# A two-helix minibinder on a universal stress protein

The surface this binder covers is dominated by one helix, lined with arginines and glutamates and carrying an exposed leucine near its end. Around it lie an acidic patch and part of the C-terminal segment. The target is a universal stress protein from an Actinomycetes bacterium, and the binder is a pair of helices totalling 64 residues.

Target: MVNETGSSRRILVVANETLDGDAIHEVLASRHLEAGGVQAFVVAPALNSRLRHWASDIDRARREAERRLRRCIERLELEGITAQGWVGDSNPMQALTDALQITKVDEVLIATHPEGRSNWLERGLVDRARAAVDLPLMHVVVDTTPHVAVLAGRAA

Starting binder: SEKEELLAYLAEIMEITKKEIAKAEEQLKNTSDEKMRAKLEKYLKHLKADLAEDTEQYEAIKNR

In silico complex, binder last:
Amino acid sequence: MVNETGSSRRILVVANETLDGDAIHEVLASRHLEAGGVQAFVVAPALNSRLRHWASDIDRARREAERRLRRCIERLELEGITAQGWVGDSNPMQALTDALQITKVDEVLIATHPEGRSNWLERGLVDRARAAVDLPLMHVVVDTTPHVAVLAGRAA
Amino acid sequence: SEKEELLAYLAEIMEITKKEIAKAEEQLKNTSDEKMRAKLEKYLKHLKADLAEDTEQYEAIKNR
């Protein structure tokens, strides 16, 4: 058993729709075994709308983020990982920097959809975060996205 | 149309929730630890509430 402050790794997770996938869960579980414990801090940006008409309903978008966050936290706790989180600024870089100001963490994890389906990647989030953050940073790509157009076009 | 887009989105997230419910129910069948069972039952309760809410919203939009 590692004693004192070296026994638990504090990881900040920045994600929204990708919280529904298993990839984040698997990465955190792996770190939990390696580090002798992980404490997760999950921030979900408030608005990440892929639905232009739905975006006019900010309360619904926020409730969807809160639902994803709750499910993520509850799943992590089922694995024995202490977790907490909040809905952050709709701009993911701002959500990241805000979280770093109020929470001391050892590592950052950013989860995105793949290139071409990720506004975050198209706006250079990961590159900007690596430049701004003096901490280890993991980028996890999650290849599953629910779409409104699935019934109309079936993934193009 | 906006209506068709909303219904398709709701249908998709409802399917995700149904899959999560099925996974959690399978886990519950294989879990005997009382503390873990309570956590799984809480998770299932929240998932089922989410599905009920989305189903109600789906029907409301469909009938307009």
């Amino acid at each position: 058993m590692v004693n004192e402050t070296g026994s638990s790794r504090r990881i900040l997770v920045v994600a929204n729709e990708t919280l529904d996938g298993d990839a984040i869960h698997e990465v955190l579980a792996s770190r939990h075994l390696e580090a002798g414990g992980v404490q997760a801090f999950v921030v979900a940006p408030a608005l990440n709308s892929r639905l232009r008409h739905w975006a006019s309903d900010i309360d619904r978008a926020r409730r969807e983020a809160e639902r994803r966050l709750r499910r993520c936290i509850e799943r992590l706790e089922l694995e024995g990982i202490t977790a907490q989180g909040w809905v952050g600024d709709s701009n993911p870089m701002q959500a990241l920097t805000d979280a770093l100001q109020i929470t001391k963490v050892d590592e950052v994890l950013i989860a995105t959809h793949p290139e071409g389906r990720s506004n975050w990647l198209e706006r250079g989030l990961v590159d900007r975060a690596r430049a701004a953050v003096d901490l280890p940073l993991m980028h996890v790509v999650v290849d599953t996205t629910p779409h409104v157009a699935v019934l109309a076009g079936r993934a193009a | 149309s906006e209506k068709e887009e909303l219904l398709a989105y709701l249908a998709e997230i409802m399917e995700i929730t149904k899959k999560e419910i099925a996974k959690a129910e399978e886990q519950l069948k294989n879990t005997s630890d009382e503390k873990m069972r309570a956590k799984l039952e809480k998770y299932l309760k929240h998932l089922k509430a989410d599905l009920a809410e989305d189903t109600e919203q789906y029907e409301a939009i469909k009938n307009r």

Every structure and binding effect described here is computed, and none is measured. Each design adds mutations to the best binder so far, the incumbent, and is compared with it. The starting binder is the first incumbent.

## The first helix and the central contacts

In silico, the affinity of E5M+I16Y is on par with the incumbent's. Both positions lie on the binder's first helix and initially lack steady contacts. Met5 now rests on target Leu151, and Tyr16 on target Asp20 and Arg71, but binder Thr17 loses its hydrogen bond to Arg71. The gains and the loss may cancel.

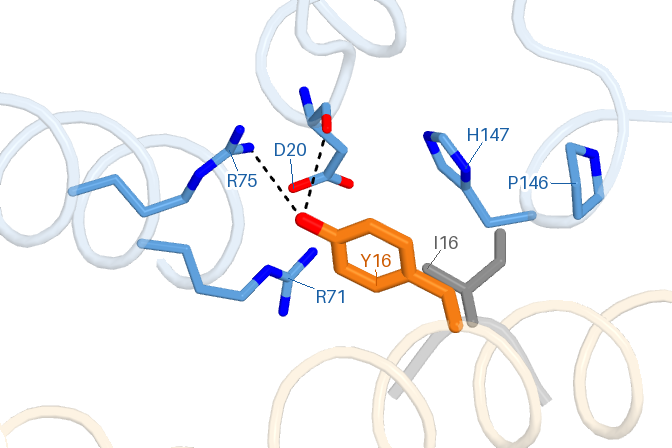
I16Y near target Asp20, Arg71 and Arg75, with the old side chain gray, the new one orange and target residues blue. In every panel, a dashed line is a polar contact in that particular model; the text counts only contacts that most of the models share.

A8G+Y43F is predicted to weaken binding. On the binder's second helix, Tyr43 lies across target Arg71, Glu74, Arg75 and Leu78, whereas Phe43, lacking the hydroxyl, misses the leucine. Gly8 gives up alanine's contact with target Leu151, and glycine also tends to destabilize helices. Either change could be responsible.

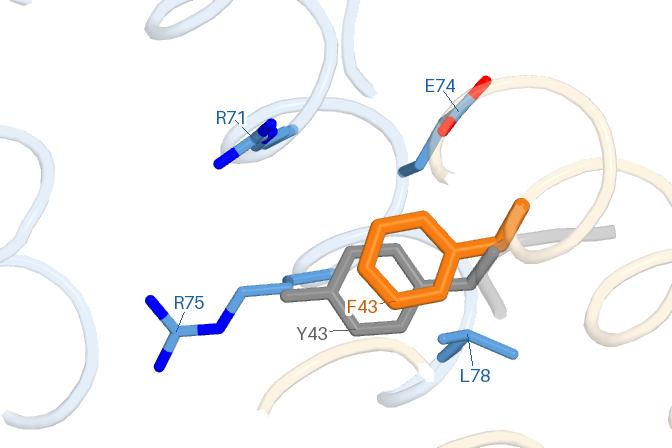
Y43F beside target Arg71, Glu74, Arg75 and Leu78.

A11S+Q57R comes out a loser for predicted binding. Binder position 11 makes no steady contact in either form. Gln57 only grazes target Trp54 and Arg60, while Arg57 brings positive charge close to Arg60 and Arg63. Repulsion is a plausible cause, as is binder Leu6 losing its hold on target Trp54.

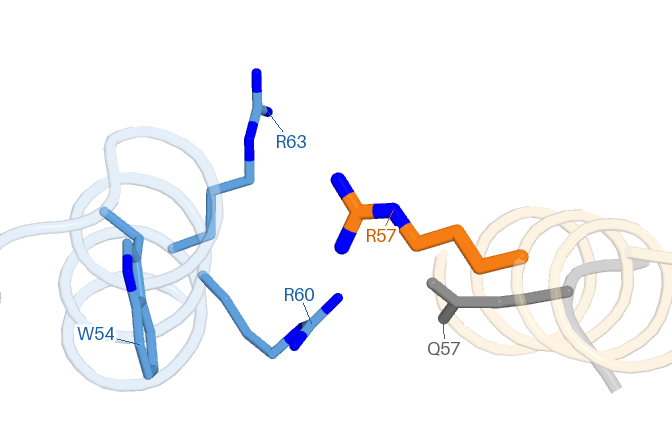
Q57R with target Trp54, Arg60 and Arg63.

With L40N+H46Q, the modelled grip on the target is far looser. Binder Leu40 sits against target Leu78, a hydrophobic pairing that polar asparagine scarcely maintains. Binder His46 lies against target Arg70 and Glu74 and hydrogen-bonds to the latter; Gln46 retains only Arg70. Two neighboring anchors thus seem to fail together, and new salt bridges elsewhere do not compensate.

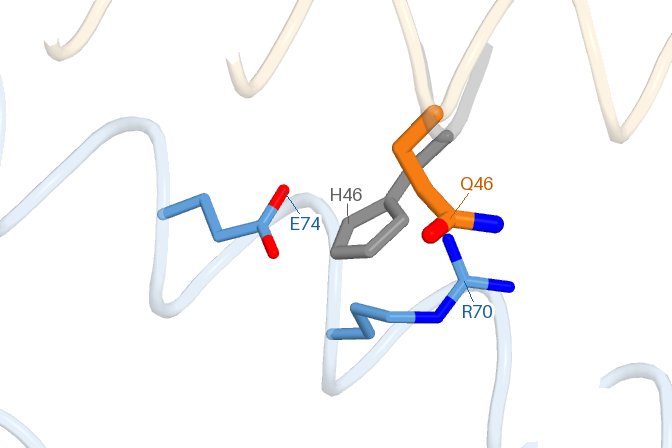
H46Q beside target Arg70 and Glu74.

The K23E+Q57H design shows poorer predicted binding. Binder Lys23 forms a salt bridge with target Asp22, although it also lies near the like-charged Arg75. Reversing its charge removes both interactions. His57 gains a hydrogen bond to target Arg60, so the lost bridge is the likelier culprit.

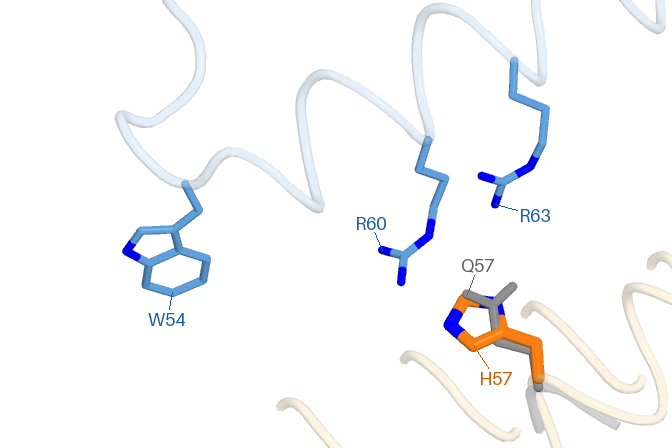
Q57H with target Trp54, Arg60 and Arg63.

The computed affinity of E12S+K39Q roughly matches the incumbent's. Binder Glu12 merely brushes target His147, so serine has little to lose. Gln39 lies against target Leu78 as Lys39 does, suggesting that this contact needs the side chain's carbon stem more than its charge.

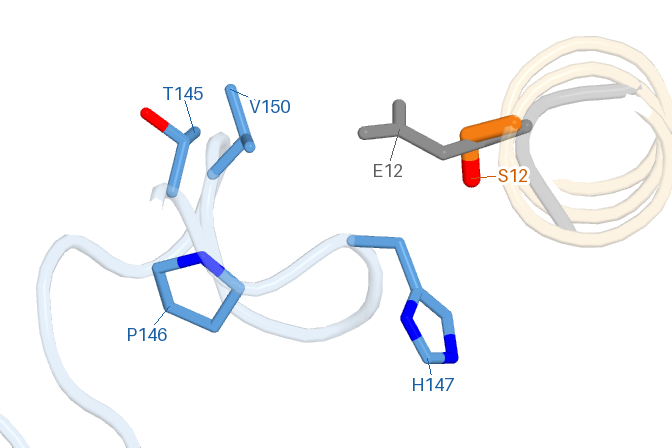
E12S near target Thr145, Pro146, His147 and Val150.

## Around target Glu74 and Leu78

Y43H+T55S leaves predicted binding essentially unchanged. The smaller His43 gives up tyrosine's contacts with target Arg71 and Arg75, but still touches Glu74 and Leu78 and adds a hydrogen bond to Glu74. This looks like an even trade of surface for a polar bond. Binder position 55 stays out of contact.

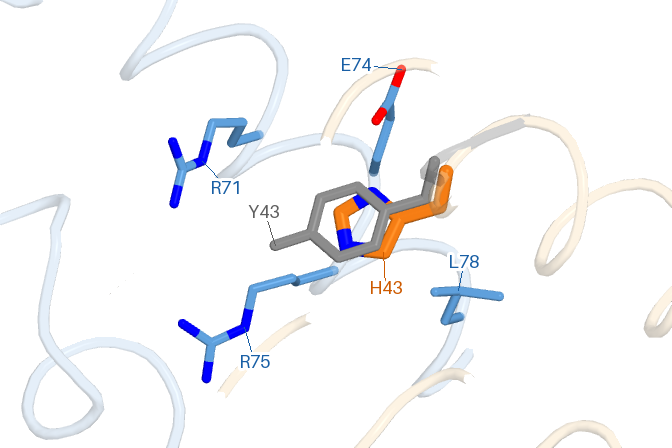
Y43H among target Arg71, Glu74, Arg75 and Leu78.

A8V+Y43M counts as neutral for predicted binding. Flexible Met43 covers target Glu74, Arg75 and Leu78, so an aromatic ring appears optional here. Val8 loses the contact with target Leu151 at no evident cost. Methionine and histidine both preserve the Leu78 contact that phenylalanine loses, which may explain their tolerance.

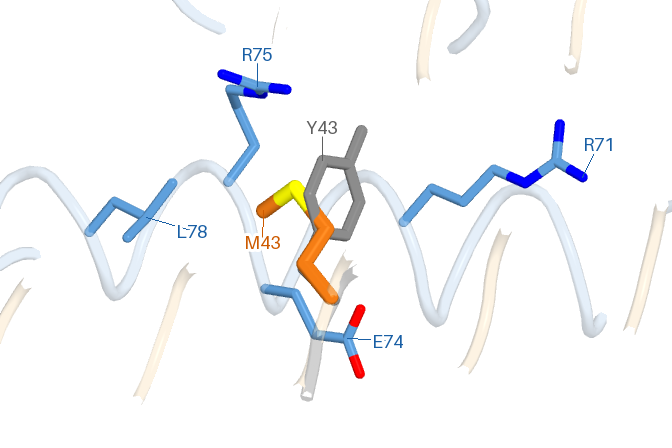
Y43M among target Arg71, Glu74, Arg75 and Leu78.

The modelled grip of E15A+Q27R is tighter than before. Neither original residue has a steady target contact, nor does Ala15. Arg27, however, reaches from the first helix to form a salt bridge with target Glu79 and a hydrogen bond to the backbone of Leu78. Arginine's length and positive charge suit this acidic helix end and probably explain the gain, though alanine may help by stabilizing the binder's helix. Both mutations carry forward in the new incumbent.

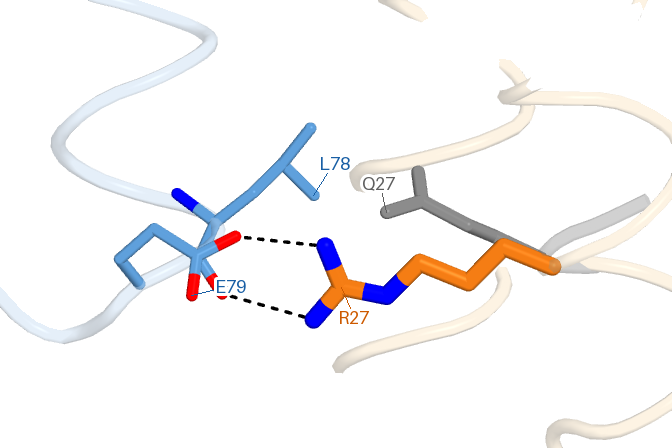
Q27R with target Leu78 and Glu79.

## The rim and the arginine face

E2K+E12N shows little change in predicted binding. In the incumbent, binder Glu2 touches target His53, while Glu12 now pairs with target Arg50 and rests on Val148. Lys2 has no steady partner, and Asn12 only skims target His147. These rim contacts appear dispensable, although new packing of binder Arg27 on target Leu78 may offset their loss.

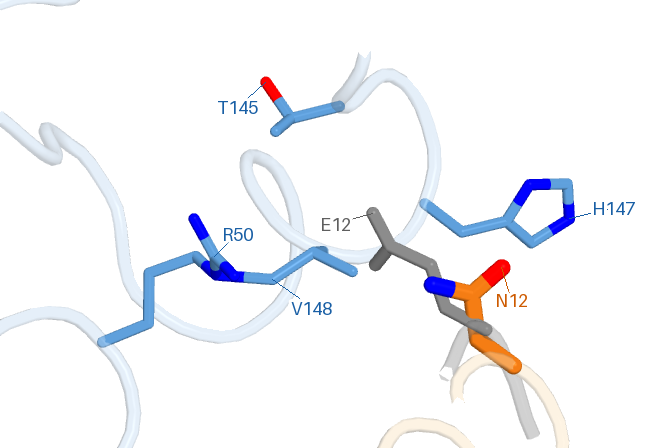
E12N near target Arg50, Thr145, His147 and Val148.

For A8M+D54E, computed affinity stays level with the incumbent's. Met8 reaches target Val148 from a position that now lacks steady contact. The longer Glu54 exchanges aspartate's salt bridge with target Arg67 for one with Arg71. A row of arginines evidently offers an acidic side chain alternative partners.

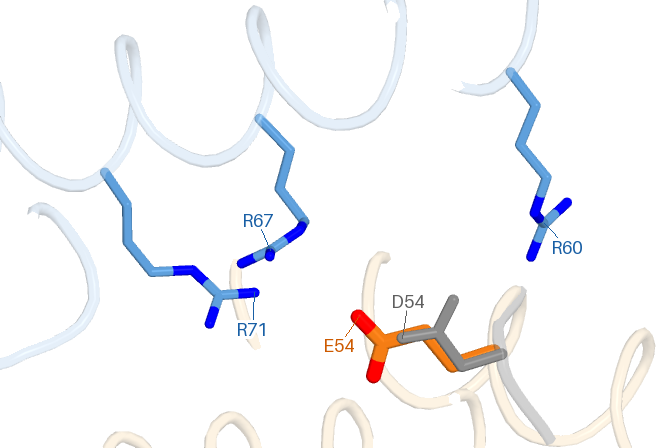
D54E with target Arg60, Arg67 and Arg71.

Y9E+Y43R weakens binding in the prediction. In the incumbent, binder Tyr9 hydrogen-bonds to target Asn48 and Glu64 and lies against Arg50, Leu51 and Glu64; Glu9 engages only Arg50, now with a salt bridge. Arg43 pairs with target Glu74 and bonds to the backbone of Arg71, but abandons tyrosine's packing, including Leu78. Exposed ion pairs seem poor substitutes for these broad contacts.

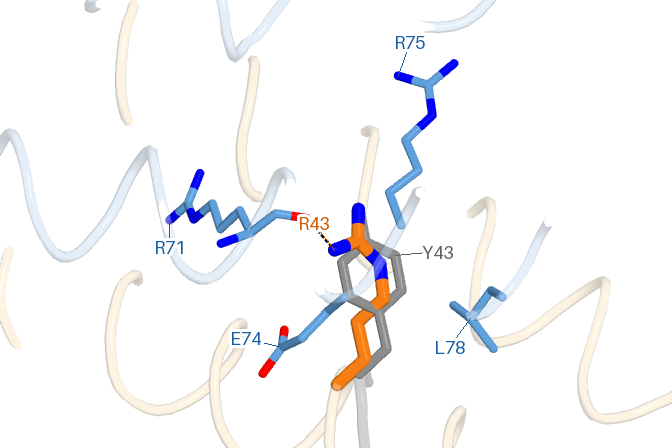
Y43R among target Arg71, Glu74, Arg75 and Leu78.

L40I+H46Q is a heavy loser for predicted binding. Isoleucine is as hydrophobic as leucine, yet its differently branched side chain hardly reaches target Leu78. Gln46 again lacks histidine's hydrogen bond to target Glu74 and now only grazes Arg70. Both large losses so far share H46Q, but both also replace binder Leu40, so the blame cannot be divided.

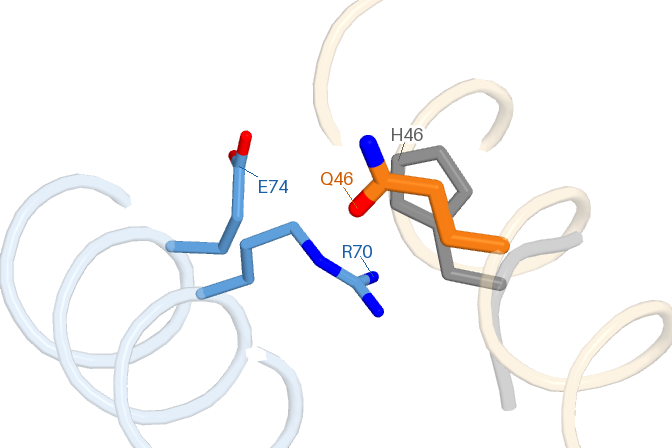
H46Q with target Arg70 and Glu74.

With L6I+K39R, the modelled grip is neither tighter nor looser. Ile6 drops leucine's packing on target Trp54. Arg39 hydrogen-bonds to the backbone of target Glu77, which Lys39 only brushes in the incumbent. The two effects may be small, or may balance.

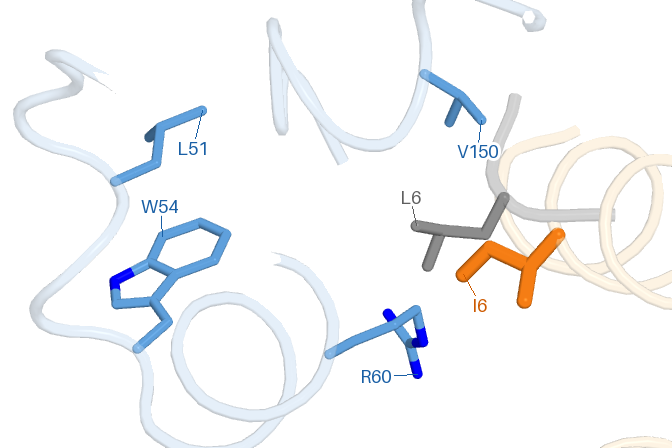
L6I near target Leu51, Trp54, Arg60 and Val150.

## The central helix and its flanks

E12N+Y43H shows better predicted binding. Asn12 surrenders glutamate's salt bridge with target Arg50 and its packing on Val148. His43 again trades tyrosine's arginine contacts for a hydrogen bond to target Glu74 while keeping Leu78. The whole binder shifts, bringing its Ile16, Glu20 and Arg27 against target Asp20, Arg75 and Leu78, respectively, while losing contacts with target His53 and Arg60.

Each mutation has appeared before in a neutral pair, so the gain may depend on their combination and the new seating. This design becomes the incumbent, keeping E15A and Q27R.

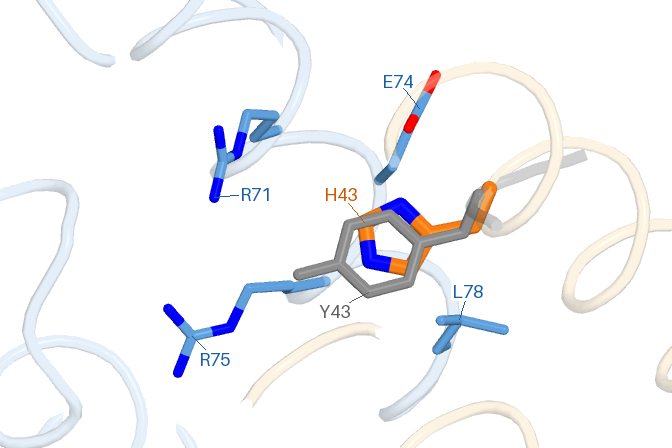
Y43H beside target Arg71, Glu74, Arg75 and Leu78.

In silico, A24T+Q57H has about the incumbent's affinity. Binder position 24 stays out of contact. His57 settles against target Trp54 and Arg60, where Gln57 has no steady partner, while binder Thr17 and Met36 lose contacts elsewhere. The tolerance of histidine here supports the suspicion that K23E causes the earlier decline.

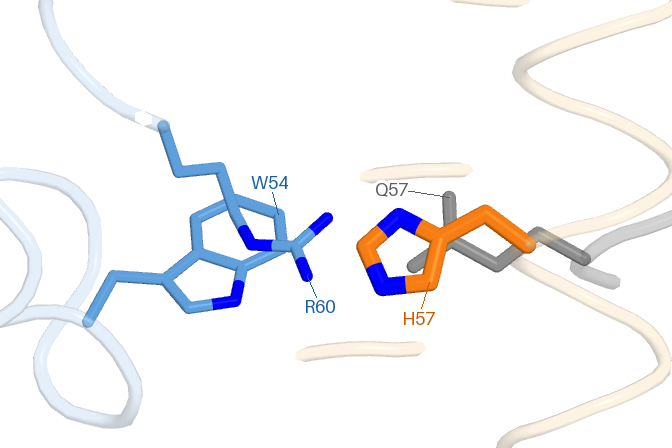
Q57H beside target Trp54 and Arg60.

E53D+D54T is expected to weaken binding. Both original binder acids form salt bridges with target Arg67. The shorter Asp53 preserves its bridge, but uncharged Thr54 hardly meets the arginine. Since glutamate is tolerated at 54, losing the charge is a plausible cause. Binder Arg27 and Met36 also lose their packing on target Leu78, and Thr17 its bond to Arg71.

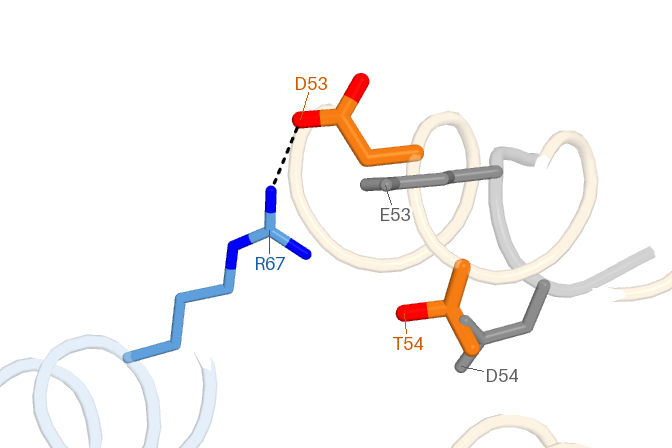
E53D+D54T with target Arg67.

R27Y+L40V loses badly in predicted binding. Tyr27 retains none of arginine's interactions: the salt bridge to target Glu79, the backbone hydrogen bond and the packing on Leu78 all disappear. The smaller Val40 still touches Leu78, though perhaps less snugly than leucine. The contacts point mainly to position 27, but every design that replaces binder Leu40 suffers a large decline.

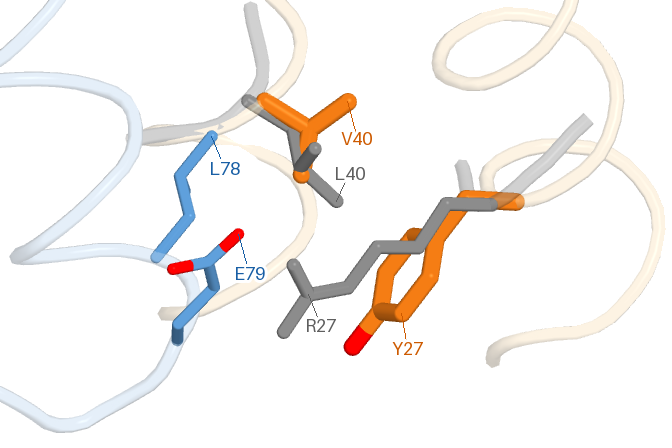
R27Y+L40V with target Leu78 and Glu79.

The modelled grip of L44I+T55S is much the same as the incumbent's. Both positions lie on the binder's second helix without steady target contacts before or after mutation. Conservative changes there appear to matter little.

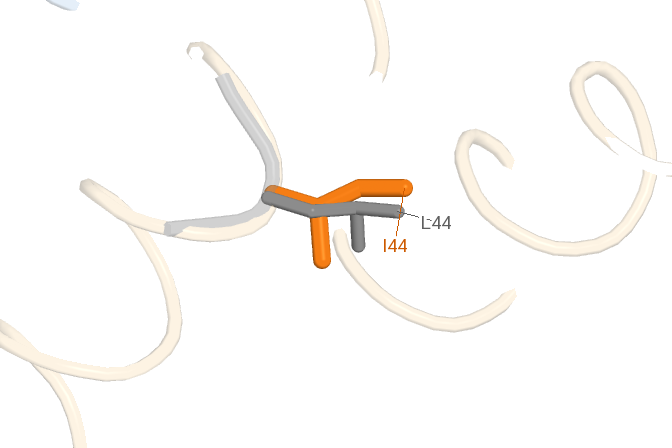
L44I, with no target residue close enough to be drawn.

## The interface as a whole

The best design overall is the starting binder with E12N+E15A+Q27R+Y43H. It is predicted to bind better than the start, and its interface is modelled with confidence.

Final binder: SEKEELLAYLANIMAITKKEIAKAEERLKNTSDEKMRAKLEKHLKHLKADLAEDTEQYEAIKNR

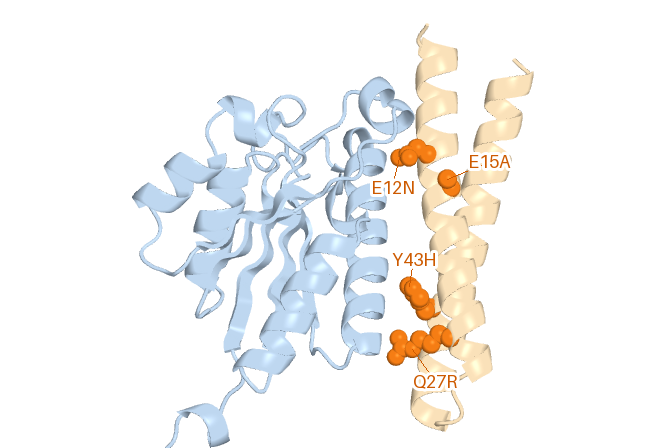
The final complex, with the target pale blue, the binder pale orange and side chains that differ from the start as orange spheres.

The predictions favor a binder that follows the target helix from Arg67 to Glu79, matching its changing chemistry. At the basic end, they favor acids: binder Asp50 pairs with target Arg67, Arg70 and Arg71, while Glu53 and Asp54 also engage Arg67. In the middle, binder His43 and His46 both hydrogen-bond to target Glu74, and Leu47 rests on Arg71. At the far end, binder Met36 and Leu40 cover target Leu78, and the long, positive Arg27 reaches both that leucine and Glu79. Along the flank, binder Lys23 pairs with target Asp22, Glu20 with Arg75, and Tyr9 and Thr17 hydrogen-bond to Arg68 and Arg71.

Because the mutations come in pairs, individual preferences remain inferences. The predictions argue most strongly against replacing binder Leu40, His46 or Arg27. They also discourage side chains at binder position 43 that miss target Leu78, an acid at 9 or 23, loss of the acid at 54, and positive charge at 57 beside the target's arginines. Extra packing on the target's C-terminal segment brings no predicted gain in these designs.